Interviewer: The target is a nuclear transport factor 2 family protein from Neobacillus: MEHLVIHERIHQLEAIDEIRKLIANYCHGVDKRDRETFLSIWHEEGVWVVPKHRTCSGKKEIESLFDSILASREEQHHHSTNSVIEVNGDYATAISDVVYTYTDRKGKSELLSASYRDEYTKKTGKWLLKRRELFYVNIKSPLF

The starting design is a 72-residue minibinder: MDEHDRKLLAKYARRAAAARTDAEISQVISDARISLFMYGGNNSDIPQSKILVPLLRDLYRRRREARRAARQ

In silico complex, binder last:
């Protein structure tokens, strides 16, 4: 009995650590223009949701949005923090905060703070990001 | 500009035309700012940004006028 409880706790902690790496690699993938790393975090049927703007279903649509974002930015940095991760078997959820800065192609800087609502799955044998939804968005840059 | 973007921008135009109250105008501003951010911001040369910037400018002007009138 005690060995089963300890194994289950270790499994939970390992899952949380792997998911934290996925969250970090989202940031590195975008910020360092690392397409391979960015796409590797996503489930084949992953969904990327920007509410009221666009929902991307599957890696092909996610890659297309990734390319569009990179084409419109000169430089960018994501800092994801405050992740609360909840693992239930082969599924997990997370809420994270993000501060995101970028410089546009004309050298003007923008700042956004927001949160991510995430769903993860291990059904394919490793943890992958199944759904990421941007919410609680605050754009700090003046506009007019 | 793809079909999704065309539909989204047309929806913003319809929402902007229908918005009357401070709360309604503010909601359109909030949503359109997110789309503008995704399209590269105020200074982007892509067609989606060039459509959204004047629309946002008008919404901000209307909200300022409504707020000034409410202070009378």
């Amino acid at each position: 009995m005690e060995h089963l409880v300890i194994h289950e706790r270790i499994h939970q902690l390992e899952a949380i650590d792997e998911i934290r790496k996925l969250i970090a690699n989202y940031c590195h993938g975008v910020d360092k223009r690392d397409r391979e790393t960015f796409l590797s975090i996503w489930h084949e049927e992953g969904v990327w949701v920007v509410p009221k703007h666009r929902t991307c279903s599957g890696k092909k649509e996610i890659e297309s949005l990734f390319d569009s974002i990179l084409a419109s930015r000169e430089e960018q940095h994501h800092h994801s923090t405050n992740s609360v991760i909840e693992v239930n078997g082969d599924y997990a959820t997370a809420i994270s905060d993000v501060v995101y800065t970028y410089t546009d192609r004309k050298g003007k800087s923008e700042l956004l703070s927001a949160s991510y609502r995430d769903e993860y799955t291990k059904k394919t044998g490793k943890w992958l990001l199944k759904r990421r939804e941007l919410f609680y968005v605050n754009i700090k840059s003046p506009l007019f | 500009m793809d079909e999704h973007d065309r539909k989204l921008l047309a929806k913003y135009a319809r929402r902007a035309a229908a918005a009357r109250t401070d709360a309604e105008i503010s909601q359109v501003i909030s949503d359109a700012r997110i789309s503008l951010f995704m399209y590269g911001g105020n200074n982007s040369d892509i067609p989606q940004s060039k459509i959204l910037v004047p629309l946002l400018r008008d919404l901000y002007r209307r909200r300022r006028e409504a707020r000034r009138a409410a202070r009378q």

Where do they meet?

Designer: The binder's second helix lies against a largely hydrophobic target surface that includes Val50, Ile69, Tyr100, Tyr102, Leu112 and Ile139. Its first helix reaches target His53 and Arg54, the loop after its second helix approaches target Lys106 and Lys108, and its third helix meets target Leu143 and Phe144. All structures and binding outcomes here are computed, not measured. Each variant is compared with the template, the best design so far.

Interviewer: What happens with Met38 to Phe, in the binder's second helix?

Designer: That variant is expected to be a stronger binder, and it becomes the template. Methionine rests against target Val50, His53, Leu65 and Ile69. Phenylalanine gives up Leu65, keeps the others and reaches target Leu112 and Leu134. The broad, rigid ring probably fills this hydrophobic hollow better than a slender, flexible chain.

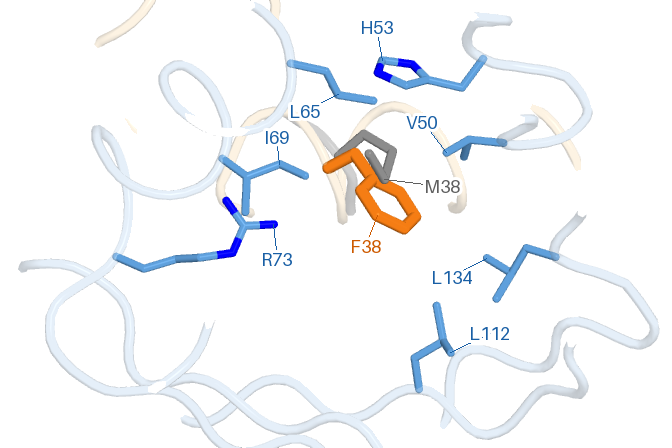
Met38 to Phe near target Val50, His53, Ile69, Leu112 and Leu134, with the old side chain gray, the new one orange and target residues blue. Dashes in these pictures mark polar contacts in a single prediction; the discussion ignores those that don't recur across predictions.

Interviewer: And Asp5 to Tyr, in the first helix?

Designer: A much weaker binder is expected. Aspartate forms a salt bridge with target Arg54, while the tyrosine variant yields no reliable model of the complex. Trading a small acid for a bulky neutral ring may upset this edge, but there are no trustworthy new contacts to inspect.

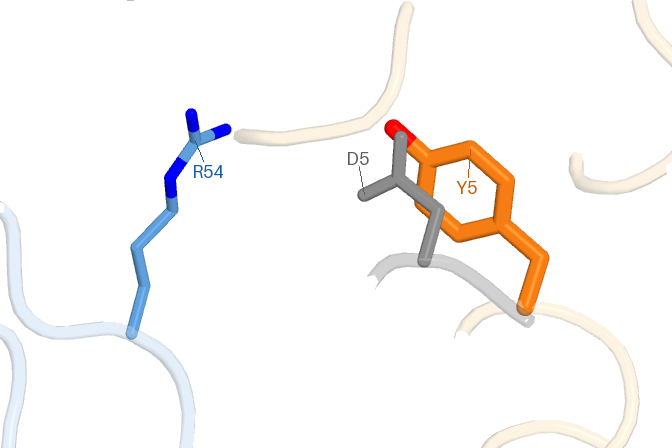
Asp5 to Tyr, with target Arg54.

Interviewer: How about Tyr39 to Phe together with Asn42 to Glu?

Designer: The pair is expected to make a stronger binder, so both enter the template. Binder position 39 leans on target His53 with or without its hydroxyl. In the following loop, Glu42 stays against target Leu143, losing asparagine's hydrogen bond to that backbone but gaining a salt bridge with target Lys108. The charge pairing is a plausible benefit, though neither change can be credited alone.

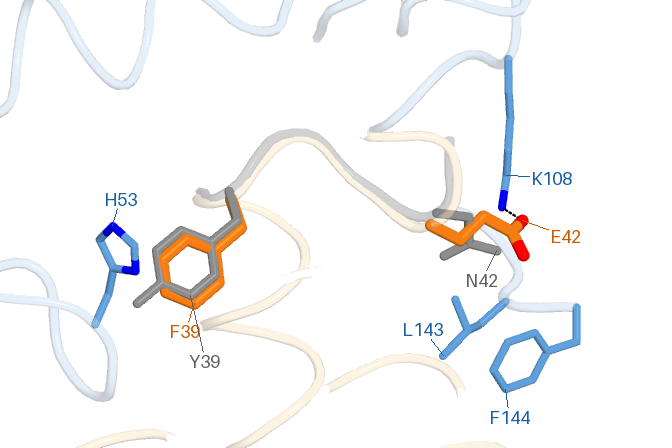
Tyr39 to Phe and Asn42 to Glu, with target His53, Lys108, Leu143 and Phe144.

Interviewer: What does Asp22 to Glu do?

Designer: It is expected to be an equally strong binder, near enough, and the template stays. Neither acid makes lasting contact with the target from this spot in the second helix. Binder Arg33 gains a salt bridge with target Glu110, to no evident benefit.

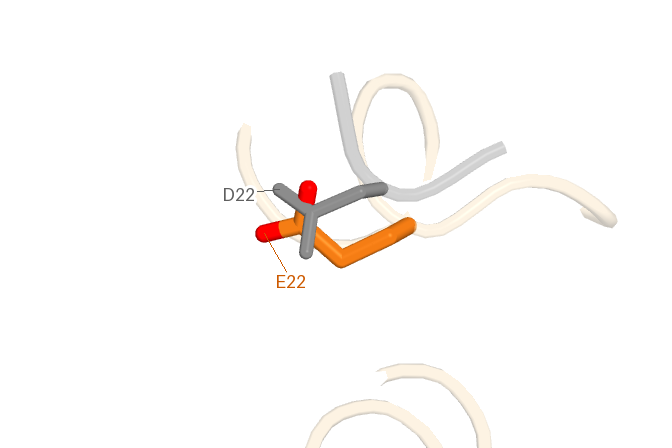
Asp22 to Glu, with no target residue near enough to draw.

Interviewer: Take Ile34 to Met with Leu56 to Ala.

Designer: We expect a far weaker binder. In the second helix, isoleucine touches target Lys52, Val137 and Ile139; methionine leaves Ile139 and adds Pro51 and Leu134. In the third helix, leucine nestles against target Leu143 and Phe144, which alanine only grazes. Lost hydrophobic cover there could be costly, but so could the altered fit at position 34.

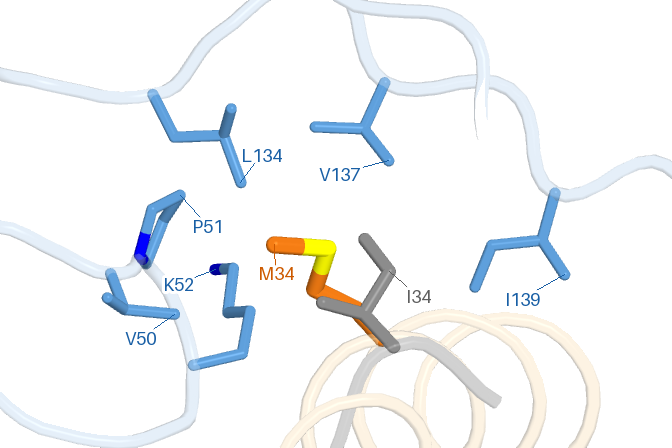
Ile34 to Met, with target Pro51, Lys52, Leu134, Val137 and Ile139.

Interviewer: What about Tyr12 to His and Phe39 to Leu?

Designer: That combination is expected to be a weaker binder. Tyr12, in the binder's first helix, hydrogen-bonds to the backbone of target Lys52, and the shorter histidine makes no persistent contact. Leu39 still meets target His53, but without a flat aromatic face. Either difference might matter.

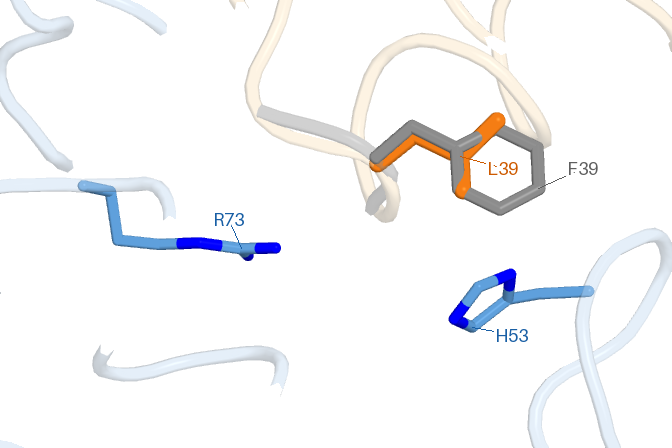
Phe39 to Leu, with target His53 and Arg73.

Interviewer: Suppose Asp31 to Glu comes with Tyr60 to Ile.

Designer: Then the design is expected to be a much weaker binder. In the template, Asp31 on the second helix forms a salt bridge with target Lys52, and Tyr60 on the third covers target Leu143 and Phe144. The variant cannot be placed on the target with confidence. Glutamate keeps the charge, so losing the ring is a tempting explanation, but the changes aren't separated.

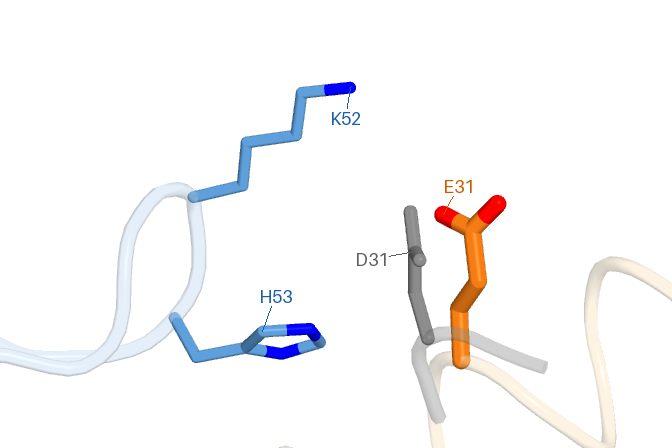
Asp31 to Glu, with target Lys52 and His53.

Interviewer: And Asp2 to Glu alongside Asp22 to Glu?

Designer: The expected result is a binder of similar strength, so neither is kept. Near the start of the binder chain, position 2 swaps its salt bridge with target Arg54 for a hydrogen bond to target Ser64. Position 22 remains out of contact. Binder Asp5 and Asp31 also lose their salt bridges, suggesting that these charge pairs are not essential in themselves.

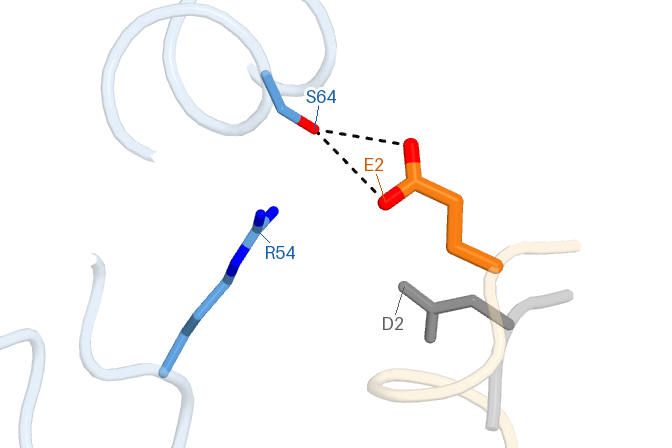
Asp2 to Glu, with target Arg54 and Ser64.

Interviewer: How does Arg57 to Val fare, in the third helix?

Designer: It is expected to be a weaker binder. Both side chains touch target Phe144. Arginine's long chain and charged tip may suit that ring better, and valine is less comfortable in a helix, but the contacts don't settle the cause.

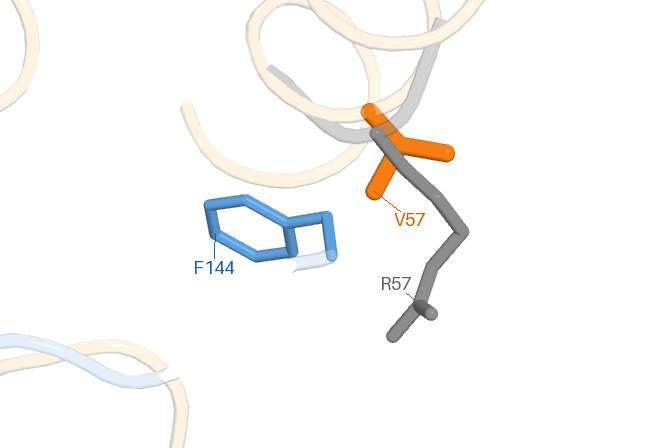
Arg57 to Val, with target Phe144.

Interviewer: And Arg57 to Tyr?

Designer: Here a far weaker binder is expected. Tyrosine keeps the contact with target Phe144 and adds Leu143, while binder Arg33 loses target Ile139 and binder Asp5 loses target Arg54. The ring may nudge the binder out of position. With both replacements faring worse, arginine's flexibility or charge seems useful.

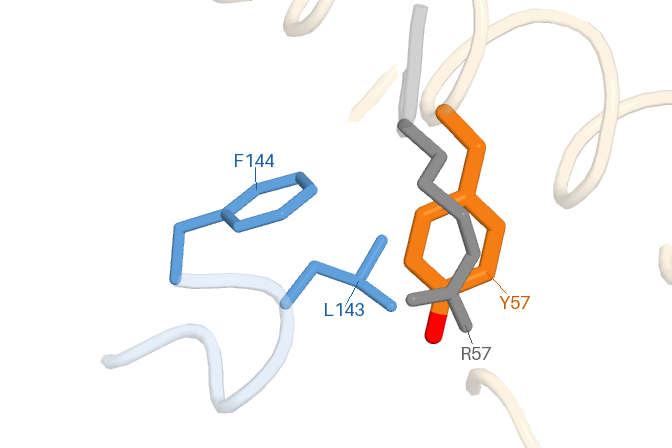
Arg57 to Tyr, with target Leu143 and Phe144.

Interviewer: What comes of Phe37 to Leu with Phe39 to Gln?

Designer: This variant is expected to be a much weaker binder. From the second helix, Phe37 spreads across target Tyr100, Tyr102, Glu110, Leu111, Leu112 and Ile139. Leucine retains only Tyr102 and Leu112, and its backbone hydrogen bond moves from target Tyr102 to Arg73. Gln39 still touches target His53, now with a polar side chain. Reduced hydrophobic packing at either position could be responsible.

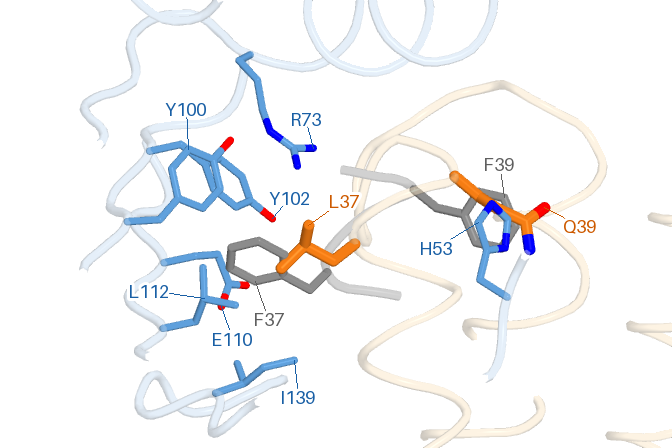
Phe37 to Leu and Phe39 to Gln, with target His53, Tyr100, Tyr102, Leu112 and Ile139.

Interviewer: What about Phe37 to Ile by itself?

Designer: It is expected to be a comparable binder, and the template keeps phenylalanine. Isoleucine packs against just target Leu112 and Ile139, and its backbone also bonds to target Arg73. So the ring appears dispensable, and a smaller footprint here cannot by itself explain the previous result.

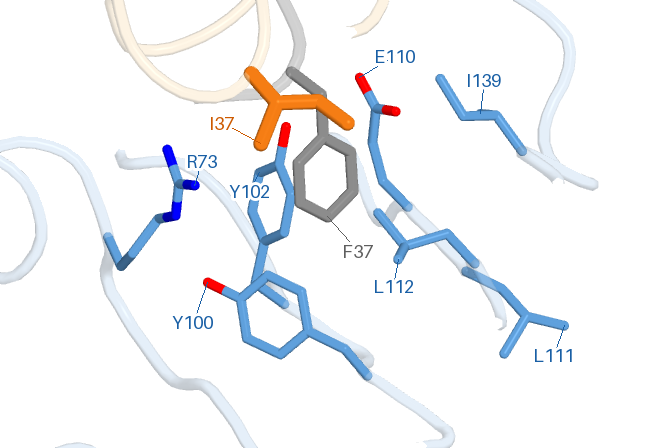
Phe37 to Ile, with target Arg73, Tyr100, Tyr102, Leu112 and Ile139.

Interviewer: And Phe37 to Thr with Leu56 to Lys?

Designer: Together they are expected to give a far weaker binder. Threonine touches target Tyr102 and Ile139 but loses Leu112, which isoleucine retains. Lys56 no longer holds target Leu143 or Phe144. Both changes bring polar groups to greasy surfaces, which is probably unfavorable, though I can't apportion the loss.

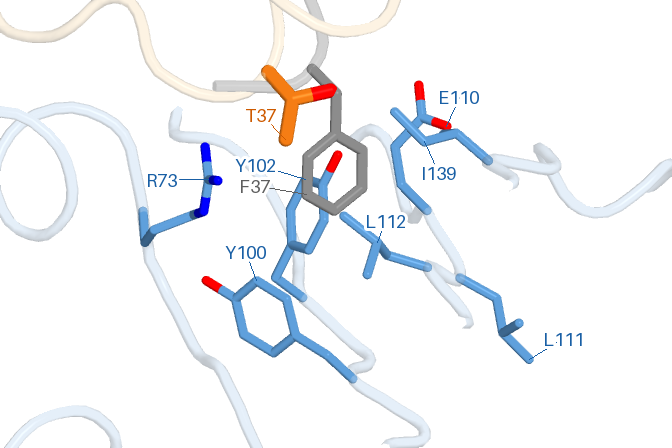
Phe37 to Thr, with target Tyr100, Tyr102, Leu112 and Ile139.

Interviewer: What happens with Gly40 to Tyr?

Designer: We expect a much weaker binder. This glycine, just past the second helix, brushes target Ser72, Arg73, Tyr102 and Asp104. With tyrosine, no dependable bound arrangement emerges. There may be no room for a side chain, or the turn may need glycine's backbone freedom.

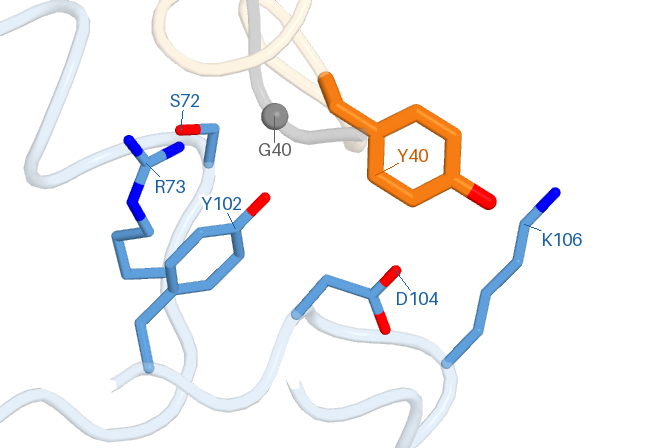
Gly40 to Tyr, with target Ser72, Arg73, Tyr102, Asp104 and Lys106.

Interviewer: And Lys11 to Asp, in the first helix?

Designer: The design is expected to be neither a stronger nor a weaker binder, and the change is dropped. Neither residue engages the target steadily, which may be why reversing the charge is tolerated. Neighboring binder Tyr12 loses its hydrogen bond to target Lys52 without apparent cost.

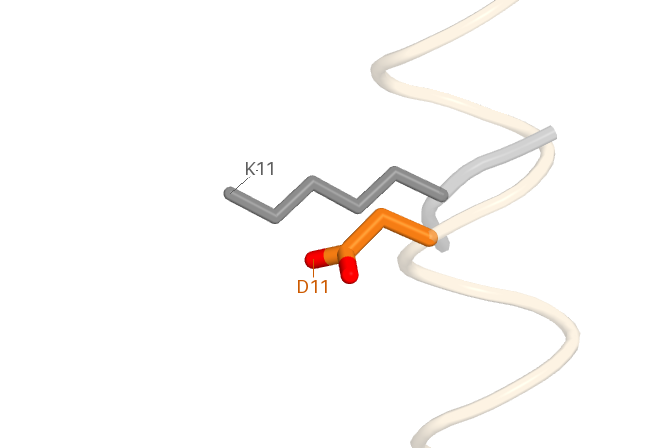
Lys11 to Asp, with no target residue within drawing range.

Interviewer: How about Asp5 to Glu with Glu42 to Arg?

Designer: A far weaker binder is the expectation. Glu5 preserves the salt bridge with target Arg54. Arg42 loses the one with target Lys108 and shifts from target Leu143 to Phe144 and the backbone of Pro142. A positive charge near that lysine is the likelier culprit, though it isn't tested alone.

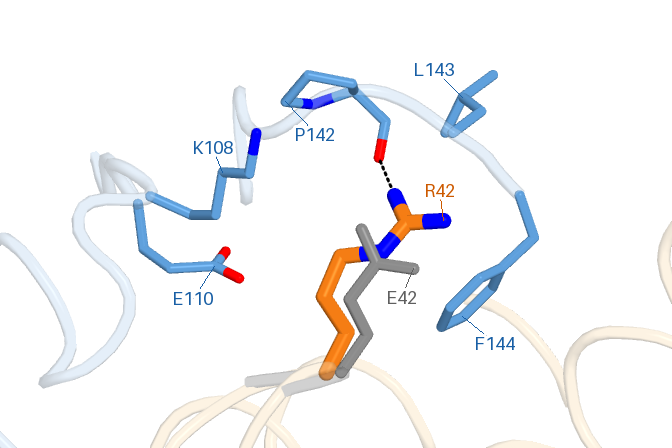
Glu42 to Arg, with target Lys108, Pro142, Leu143 and Phe144.

Interviewer: What about Phe39 to Thr and Gly40 to Ile?

Designer: This pair is expected to make a much weaker binder. Threonine hardly reaches target His53, where phenylalanine rests. Ile40 meets target Ser68 in place of glycine's light contacts, and binder Arg33 comes away from target Ile139 and Leu143. That suggests a displaced binder and fits a need for glycine, though losing the ring may contribute.

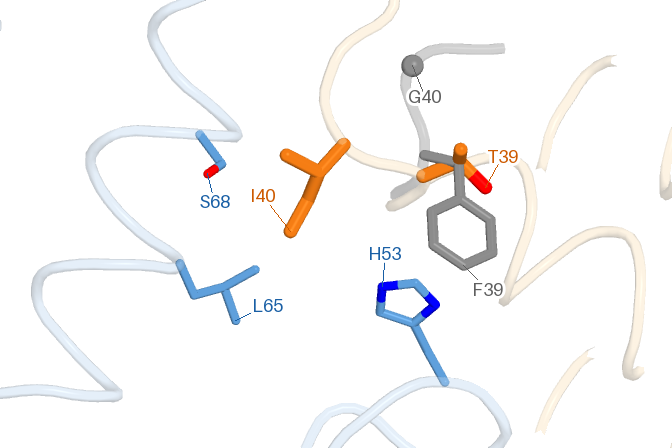
Phe39 to Thr and Gly40 to Ile, with the old binder overlaid on the new pose near target His53, Leu65 and Ser68.

Interviewer: And Ser49 to Ala with Ala66 to Val, both in the third helix?

Designer: That is expected to be a stronger binder, and both changes join the template. Neither position has a steady target contact before or after. Elsewhere, hydrogen bonds appear from binder Ser35 to target His53, from binder Phe37's backbone to target Arg73, and from binder Glu42 to target Phe144's backbone. Similar bonds occur in weaker variants, so they don't explain the gain. Alanine may steady the helix, but that is conjecture.

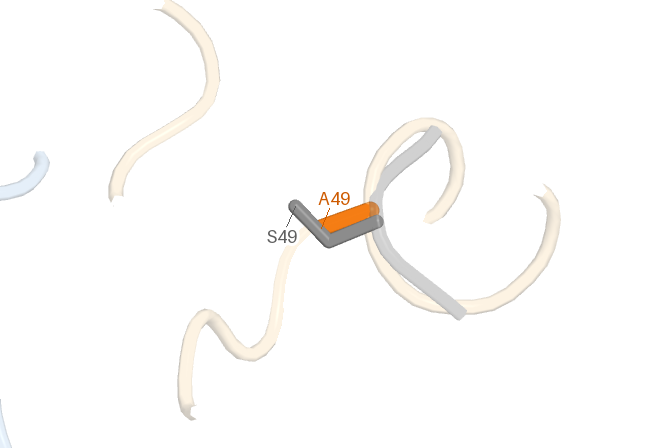
Ser49 to Ala, with no target residue close enough to show.

Interviewer: What does Ile34 to Phe do?

Designer: It is expected to be a far weaker binder. Isoleucine sits against target Lys52 and Val137. Phenylalanine keeps Val137, leaves Lys52 and reaches target Val50, Leu134 and Ile139, while binder Phe38 loses target Ile69. The new ring may crowd Phe38, which also uses Val50 and Leu134.

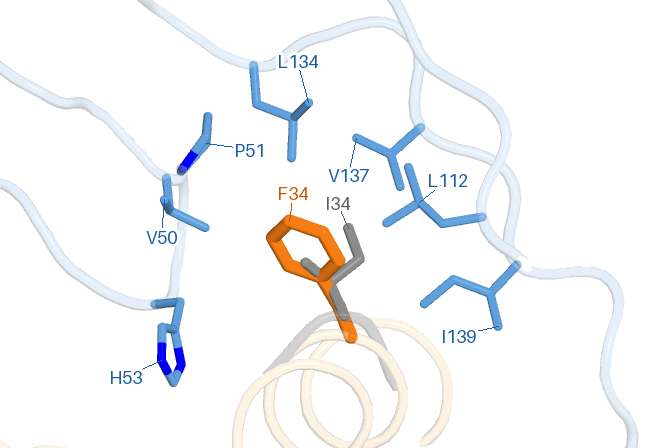
Ile34 to Phe, with target Val50, Leu134, Val137 and Ile139.

Interviewer: Which design comes out best overall?

Designer: The one carrying Met38 to Phe, Tyr39 to Phe, Asn42 to Glu, Ser49 to Ala and Ala66 to Val. Its interface is confidently modelled, and it is expected to be a much stronger binder than the starting design.

Its sequence is: MDEHDRKLLAKYARRAAAARTDAEISQVISDARISLFFFGGENSDIPQAKILVPLLRDLYRRRREVRRAARQ

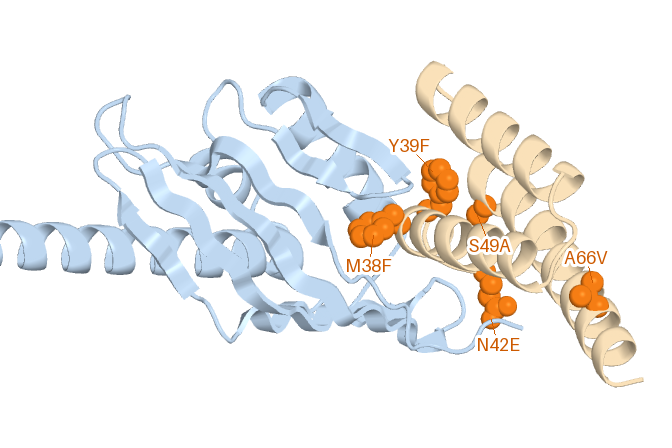
The whole final complex, with the target pale blue, the binder pale orange and side chains that differ from the start as orange spheres.

Interviewer: So what does this target want from a binder?

Designer: The predictions favor a closely fitted hydrophobic second helix. Binder position 38 does well with phenylalanine, reaching target Leu112 and Leu134. Position 37 accepts phenylalanine or isoleucine against target Leu112 and Ile139, while position 34 does best with compact isoleucine by target Val137. Glycine is favored at 40. Phenylalanine at 39 against target His53 and glutamate at 42 facing target Lys108 are favored too, on evidence from paired changes.

Around target Leu143 and Phe144, the predictions favor keeping the binder's Arg57 and, less certainly, Leu56 and Tyr60. Binder Asp5 is worth keeping near target Arg54, whereas positions 2, 11 and 22 tolerate the changes tried. The predictions argue against rings at binder positions 5, 34 and 57, bulk at 40 and, more tentatively, positive charge at 42 or small or charged residues at 56. They favor side chains that fit the available space, even when a larger one would touch more of the target.